The target is the bacterial twitching motility protein PilT, possibly one domain of it.

Target sequence: MRLLLDTHAALWWMNADKRLSAPARKAIASLENERTLSIAAAWEMAVKSSLGRLKLPLPFGSFLAEHLPQSRIAVIAITIRDLARVEMLPFHHRDPFDRLMAAQALERSLTVVSADPIFEQYGVDRVW

Starting nanobody, numbered sequentially along the chain: EVQLVESGGGLVQAGGSLRLSCVASGIIYPDDSRAWYRQPPGNERDWVATINAFGTFYADSVKGRFTVSRDNAKNTLYLQMNSLEPEDTATYYCWDKENAIWGQGTLVTVSS

Here is the predicted structure of the unmutated complex.
């Protein structure tokens, strides 16, 4: 499977947090699967850290520089094609990070790792 | 850490109203994304309404009849349900996106 980790799934994996579900943990740990993180999810982490709502053991940049290679997680960029798809998504909510991740998953046929069932409303495959 | 408890469900006749409450314990921020879902008997859990930093949003089946709101001083999410129909019969669940947790649900039964 080609996985796209949402913000929470990525953080919980990198911090070995028990809130990550057993199926999500198994999927992320599998060497047969590819792991990706949207640059939009990284941006959401930075925003939450800046607001004091996300506590990291290192400054944000150092935290990702250390953990992404260790977890074999590749970061995917935002393209104009992704943004064009965001424009066409139905309005189930207006969370810009989730809508962009849904668009990227659809464009690249990725399976989202997320506790949030809203991704299924966008027609995205979800593991949790 | 964070827990959600729904209340306010019950039996109501078609055309009636109910107000559901979801009280959150723990640390909750004013602009956190919170939602209501419902699970009709024998069916999958369906999205009903969301409140977040960008506003309120509703499934087409409930627009104009249901209103989601919150009282941040009480850490409480509300769902005002008006003009209830038998198709609204379901267990209603509160969802907190930031902590990825569900409440235990509250049953709403709409009789004709």
């Amino acid at each position: 499977m080609r996985l796209l980790l949402d913000t929470h799934a990525a953080l919980w994996w990198m911090n070995a947090d028990k809130r990550l579900s057993a199926p999500a943990r198994k999927a992320i740990a599998s060497l047969e699967n590819e792991r990706t993180l949207s640059i939009a999810a990284a941006w959401e982490m930075a925003v939450k850290s800046s607001l004091g709502r996300l506590k990291l053991p290192l400054p944000f940049g150092s935290f990702l520089a250390e953990h992404l290679p260790q977890s074999r997680i590749a970061v995917i960029a935002i393209t104009i094609r992704d943004l064009a798809r965001v424009e066409m998504l139905p309005f189930h909510h207006r969370d810009p990070f989730d809508r962009l991740m849904a668009a990227q998953a659809l464009e690249r046929s990725l399976t989202v790792v997320s506790a949030d069932p809203i991704f299924e409303q966008y027609g995205v495959d979800r593991v949790w | 850490e964070v827990q959600l408890v729904e209340s306010g469900g019950g039996l109501v006749q078609a055309g009636g109203s109910l107000r559901l409450s979801c009280v959150a314990s723990g640390i909750i921020y004013p602009d956190d994304s919170r939602a209501w879902y419902r699970q009709p008997p024998g069916n999958e859990r369906d999205w009903v309404a969301t409140i977040n930093a960008f506003g309120t949003f509703y499934a087409d089946s409930v627009k104009g009849r249901f209103t989601v709101s919150r009282d941040n001083a009480k850490n409480t999410l509300y769902l005002q349900m008006n003009s209830l129909e038998p198709e609204d019969t379901a267990t209603y669940y509160c969802w907190d996106k930031e902590n990825a947790i569900w409440g235990q649900g509250t049953l709403v039964t709409v009789s004709s």

All structures here were computed rather than measured, and each mutation's effect was inferred from how a prediction scored the interface.

The first design carried Glu98Val in the binder's CDR3, where the glutamate had formed a salt bridge with target Lys48 and a backbone hydrogen bond to target His8. It came out far behind the starting nanobody in the prediction, and no reliable binding mode emerged. Valine cannot pair with a lysine, so the lost charge was a likely cause.

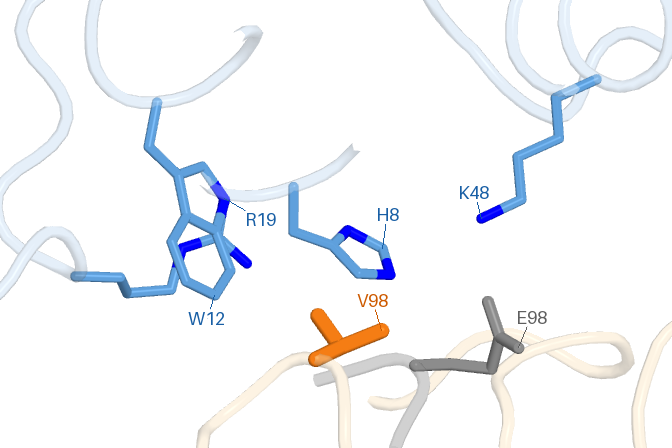
Glu98Val is shown near target His8, Trp12, Arg19 and Lys48, with the old side chain gray, the new one orange and target residues blue. Here and below, any dashes link polar atoms that lie close in one sampled model; the discussion ignores those that don't recur across predictions.

Tyr29Phe and Asp31Tyr changed the CDR1 residues facing target Arg53, which the tyrosine had rested against and the aspartate had held in a salt bridge. Predicted affinity was lower, and the model could not place the binder with confidence. Removing the arginine's acidic partner may have mattered, but this design could not separate the mutations.

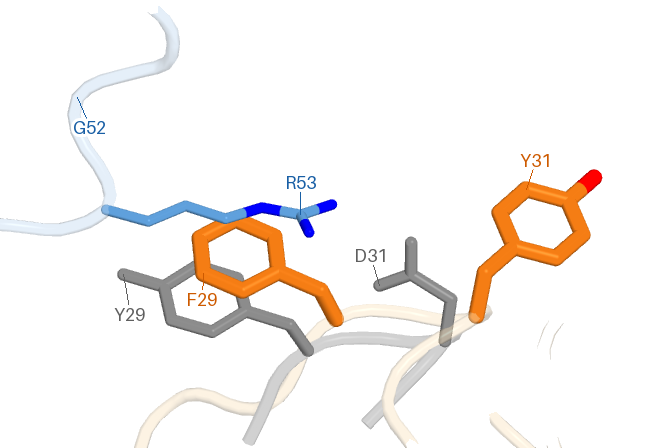
Tyr29Phe and Asp31Tyr are shown beside target Gly52 and Arg53.

Next came Ser33Arg in CDR1 and Phe54Gln in CDR2. The serine had made no consistent contact, while the phenylalanine had lain against target Arg94, Asp95 and Pro96. The pair was predicted to be helpful, and this design replaced the starting nanobody as the running best. Arg33 packed against target His93 and formed salt bridges with target Asp98 and Asp116, while Gln54 touched only Arg94. A positive charge reaching these clustered acids was a plausible source of the gain, although neither mutation was tried alone.

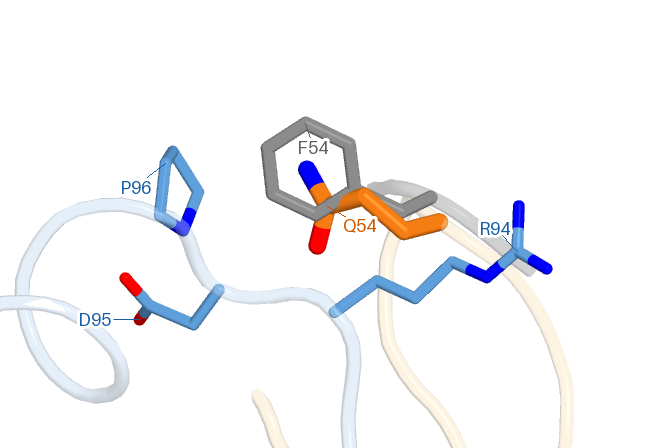
Phe54Gln is shown with target Arg94, Asp95 and Pro96.

Arg33Lys exchanged that arginine, with its contacts to target His93, Asp98 and Asp116, for the other strongly basic residue. The design was inferior by the score. Lysine kept those contacts and added a hydrogen bond to His93, though binder Phe57 lost touch with target Phe91. The contacts did not clearly explain the decline, but arginine's broad guanidinium group may span neighboring carboxylates better than a compact amine.

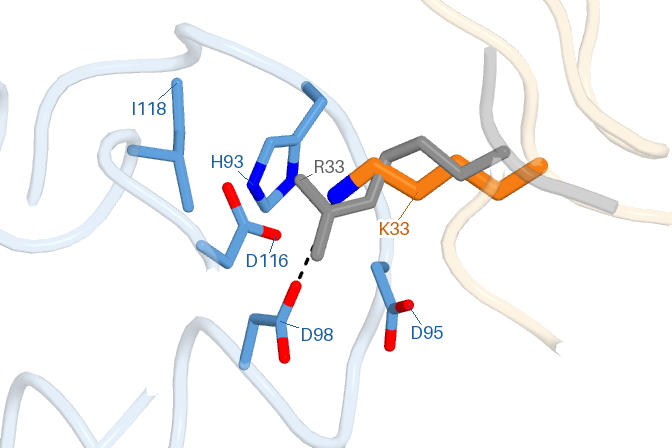
Arg33Lys is shown among target His93, Asp95, Asp98, Asp116 and Ile118.

Thr50Met and Lys97Met were introduced together. In CDR2, Thr50 had packed against target His93, and in CDR3, Lys97 had formed salt bridges with target Asp98 and Asp116. Predicted affinity fell steeply, and the complex had no dependable arrangement. Either crowding at the histidine or loss of charge beside the aspartates could have been responsible.

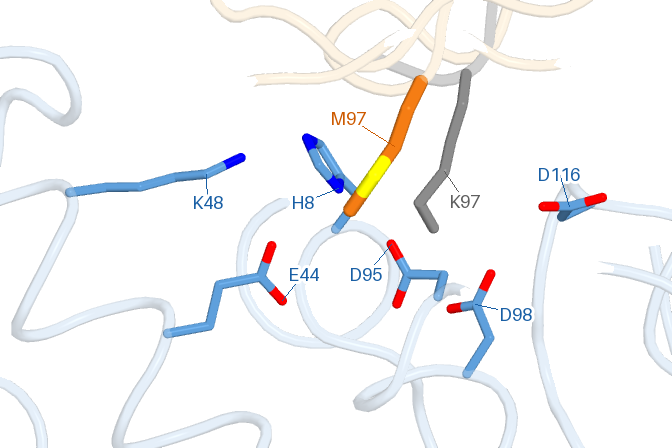
Lys97Met is shown with target His8, Glu44, Lys48, Asp95, Asp98 and Asp116.

Another design combined Tyr29Glu, at the contact with target Arg53, and Phe57Tyr, at a CDR2 ring lying along the target loop from Phe91 to Arg94. It came out behind the running best in the prediction. Glu29 touched Arg53 without forming a salt bridge, and binder Asp31 lost its own bridge to that arginine. Tyr57 no longer reached Phe91, although binder Arg33 gained a hydrogen bond to target His93. The added acid apparently brought no extra charge pairing, but either mutation could have caused the decline.

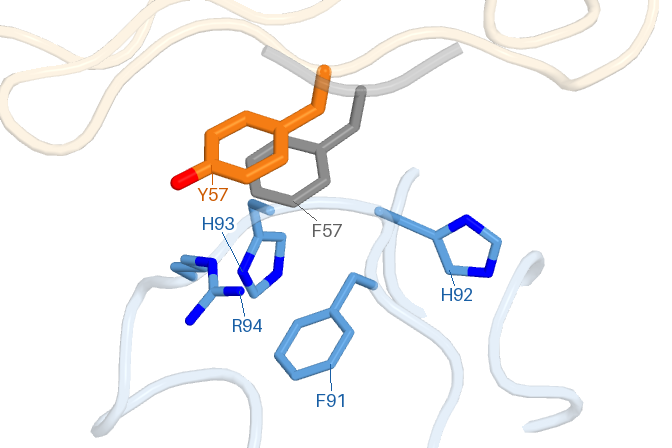
Phe57Tyr is shown against target Phe91, His92, His93 and Arg94.

Lys97Met was then made alone, replacing the lysine that paired with target Asp98 and Asp116. It was predicted to be very harmful and gave no trustworthy complex. This mutation was therefore sufficient for a large loss, leaving the effect of Thr50Met unknown. Methionine is long and flexible like lysine but neutral, which pointed to charge as the important property.

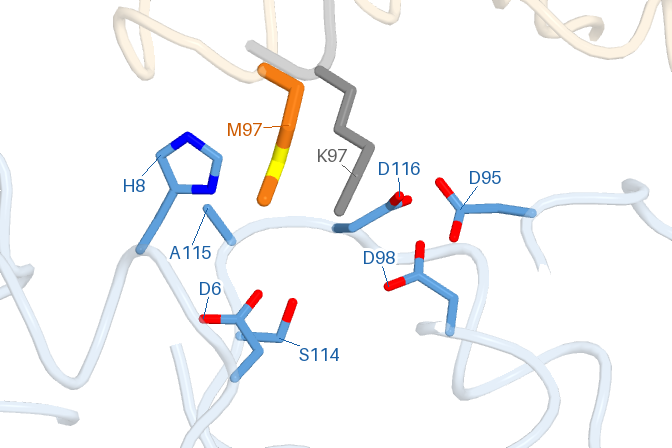
Lys97Met is shown near target His8, Asp95, Asp98 and Asp116.

Arg33Tyr and Ala100Phe placed aromatic rings at separate sites. Arg33 had engaged target His93, Asp98 and Asp116, while Ala100 in CDR3 had sat against target Trp12. The design was far inferior by the score, and its placement on the target was uncertain. Tyrosine could not replace the salt bridges, and phenylalanine may have been too bulky beside Trp12, but their shares of the loss were unresolved.

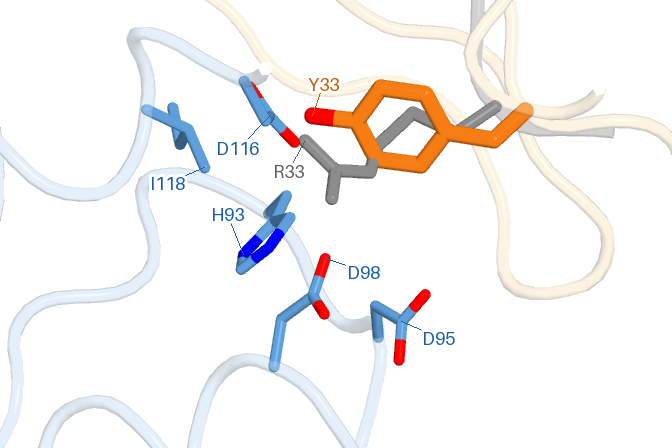
Arg33Tyr is shown with target His93, Asp95, Asp98, Asp116 and Ile118.

On its own, Tyr29Phe removed just the hydroxyl from the ring resting on target Arg53. It was predicted to be harmless but no improvement, so the running best kept its tyrosine. Phenylalanine packed against the same arginine, suggesting that the hydroxyl contributed little. This made Asp31Tyr the likelier cause of the earlier paired loss, though that design had been built on the starting sequence.

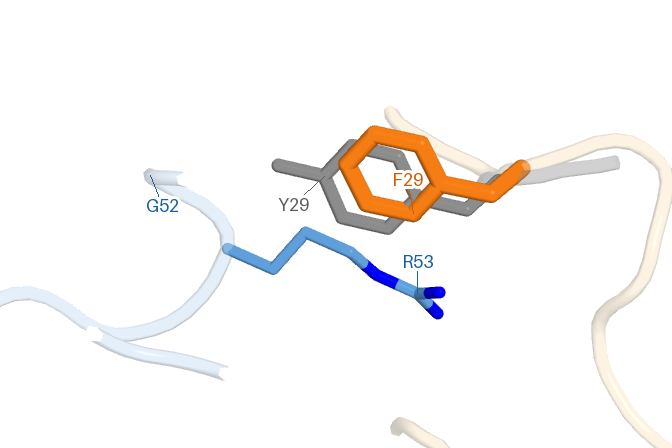
Tyr29Phe is shown beside target Gly52 and Arg53.

Glu98Trp returned to the binder glutamate that contacted target His8 and Lys48. Predicted affinity was much lower, with no convincing docking. A large aromatic and a small branched side chain had now both fared badly here, so the missing carboxylate was a simpler explanation than size.

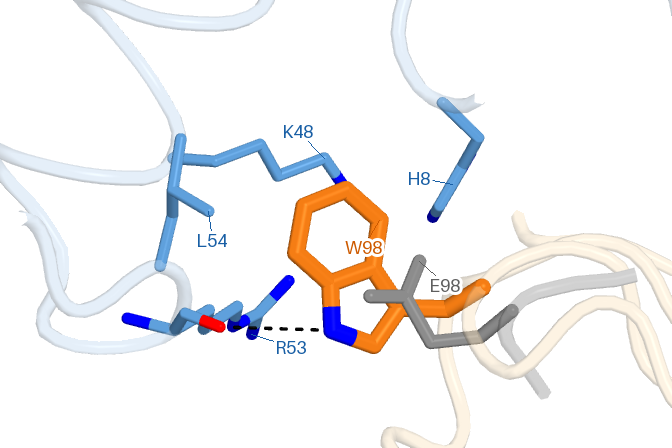
Glu98Trp is shown with target His8, Lys48, Arg53 and Leu54.

Phe57Tyr was next paired with Trp95Tyr in CDR3. Phe57 had followed target residues Phe91 to Arg94, and Trp95 had covered target Ala115 and Asp116. Together they were predicted to be harmful. Tyr57 gained a hydrogen bond to Arg94 but left the rest of the loop, and Tyr95 touched only Asp116, to which binder Tyr37 now made a hydrogen bond. The new polar contacts seemingly did not make up for the reduced packing at one or both sites.

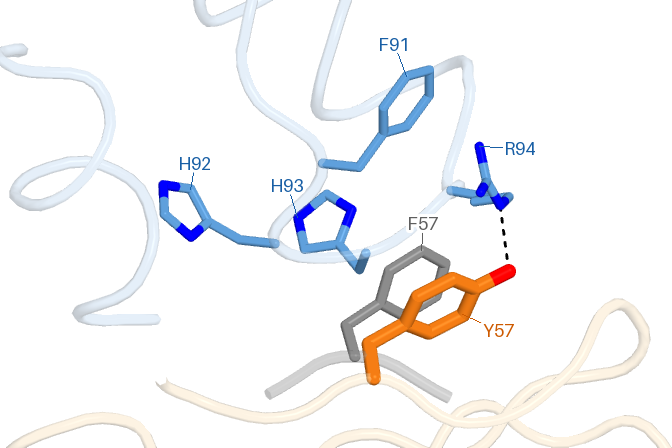
Phe57Tyr is shown alongside target Phe91, His92, His93 and Arg94.

Phe57Met and Lys97Asp altered both the ring on that target loop and the partner of target Asp98 and Asp116. The prediction put this design far behind and found no well-defined complex. An aspartate at binder position 97 would be expected to repel the target's acids. Since merely neutralizing that position had been so costly, little could be learned about Met57.

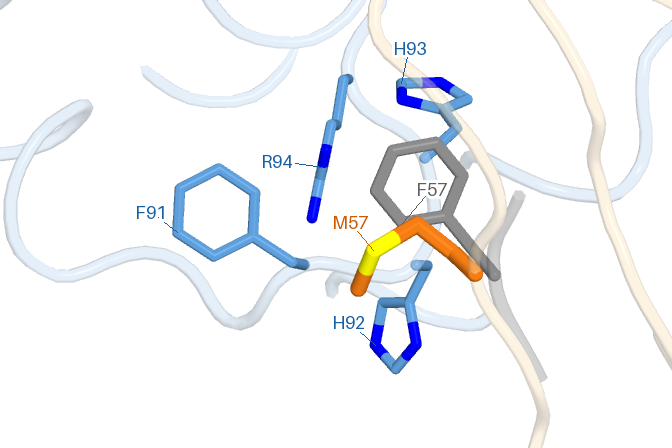
Phe57Met is shown with target Phe91, His92, His93 and Arg94.

Lys97Val put a short, branched side chain in place of the lysine bridging target Asp98 and Asp116. By the score it was greatly inferior, and the binding mode was unresolved. Every replacement tried here had removed the positive charge, supporting the inference that the acidic patch needed it.

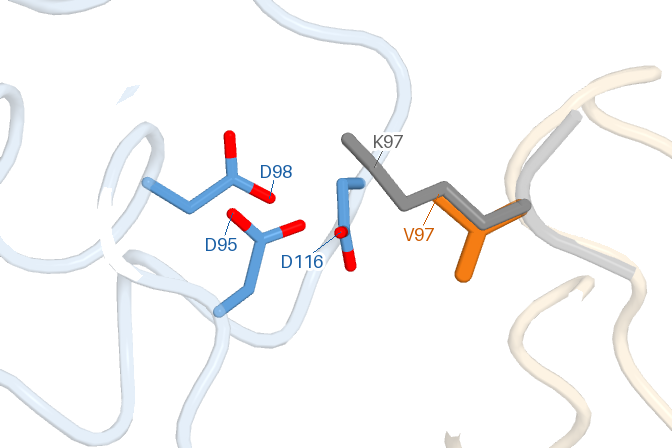
Lys97Val, laid onto the earlier design's pose, is shown near target Asp95, Asp98 and Asp116.

Phe57Thr replaced the ring along target Phe91, His92, His93 and Arg94 with a small polar side chain. Predicted affinity rose, and the design became the running best. Threonine still touched that whole stretch and added a hydrogen bond to the backbone of His92. Elsewhere, binder Arg33 and Lys97 both gained salt bridges to target Asp95, and Lys97 also reached target Glu44. The ring was evidently dispensable, and its removal may have let the binder settle more favorably against the acids.

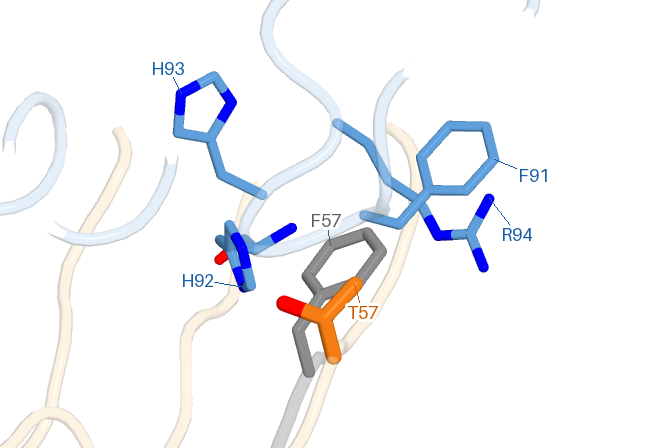
Phe57Thr is shown against target Phe91, His92, His93 and Arg94.

Tyr29Met and Thr50Asn followed. Tyr29 had packed on target Arg53, while Thr50 had touched target His93 and hydrogen-bonded to the backbone of His92. This design came out behind in the prediction. Both new residues preserved those contacts, but binder Arg33 lost its salt bridge to target Asp95. A small shift in fit might have been the cause, and it could not be assigned to either mutation.

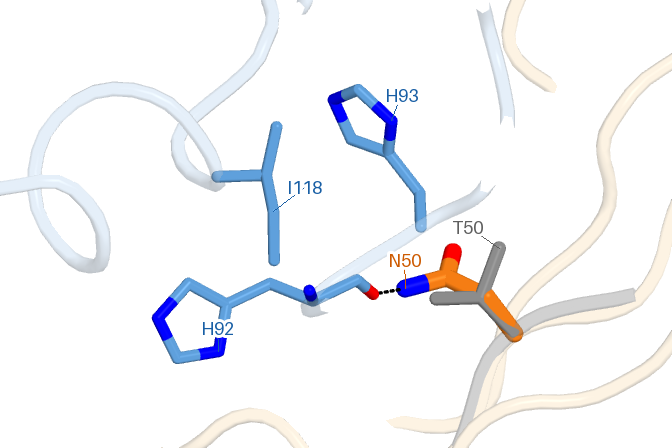
Thr50Asn is shown with target His92, His93 and Ile118.

Thr56Ser removed a methyl group from a CDR2 residue that only grazed target Arg94. It was superior by the score and was carried into the running best. Serine remained just as peripheral, so its own contacts did not explain the gain. However, binder Tyr37 and Asn52 gained hydrogen bonds to the backbones of target Ile118 and Arg94, respectively, and binder Glu98 formed a salt bridge with target Arg53. The effect was probably indirect, perhaps through an adjustment of the loop.

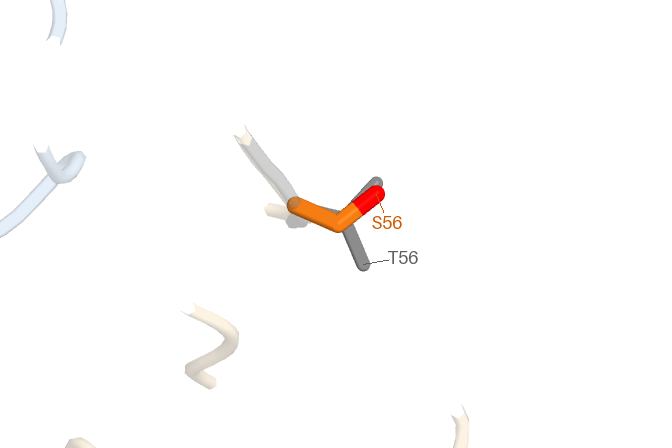
Thr56Ser is shown with no target residue close enough to be drawn.

Ala53Asp and Thr57Glu added acids to CDR2. The alanine had made no lasting contact, whereas the threonine had lain along target Phe91 to Arg94 and bonded to the His92 backbone. The pair came out ahead in the prediction and was kept. Glu57 retained the packing and traded the hydrogen bond for a salt bridge with Arg94, while Asp53 still had no regular partner. Binder Gln54 gained a backbone hydrogen bond to Arg94, and binder Asp32 lost a salt bridge to target Arg53. Charge pairing by Glu57 was the most direct explanation, though a contribution from Asp53 could not be excluded.

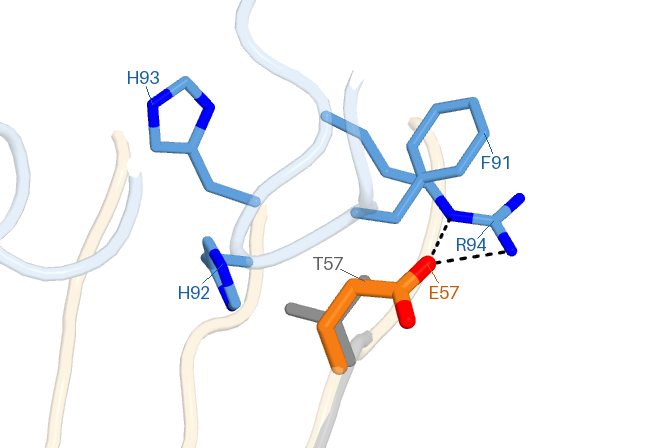
Thr57Glu is shown with target Phe91, His92, His93 and Arg94.

This design was the best overall, with a confidently modelled interface and a predicted affinity far above that of the starting nanobody. It carried Ser33Arg, Ala53Asp, Phe54Gln, Thr56Ser and Phe57Glu.

Its sequence was: EVQLVESGGGLVQAGGSLRLSCVASGIIYPDDRRAWYRQPPGNERDWVATINDQGSEYADSVKGRFTVSRDNAKNTLYLQMNSLEPEDTATYYCWDKENAIWGQGTLVTVSS

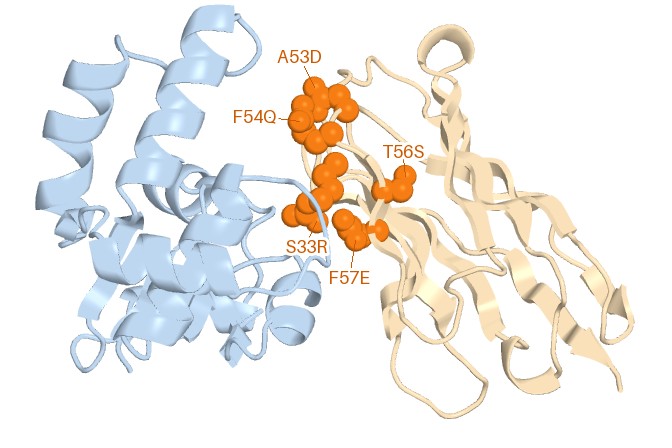
The whole final complex is shown with the target pale blue, the binder pale orange and the side chains that differ from the start as orange spheres.

Above all, the predictions favored complementary charges. The target's acidic patch of Glu44, Asp95, Asp98 and Asp116 was best met by lysine at binder position 97 and arginine, in preference to lysine, at 33. Target Lys48 and Arg53 called for glutamate at binder position 98 and, less certainly, aspartate at 31. Along the target loop from Phe91 to Arg94, the predictions preferred threonine to phenylalanine at binder position 57, and glutamate did better still when accompanied by Asp53. Binder Thr50, Asn52 and Gln54 supplied hydrogen bonds to that loop, and serine was favored over threonine at 56.

Packing completed the modelled interface. Either tyrosine or phenylalanine suited binder position 29 against target Arg53. Binder Trp95 covered target Ala115 and Asp116, and binder Ala100 met target Trp12, though neither was changed alone. The unvaried framework residues Tyr37, Trp47 and Trp102 together covered target His92, Pro117, Ile118 and Gln121. The predictions argued most strongly against removing the charge at binder position 97 or 98, and designs containing tyrosine at 31, 33 or 57 also fell behind, although always alongside another mutation.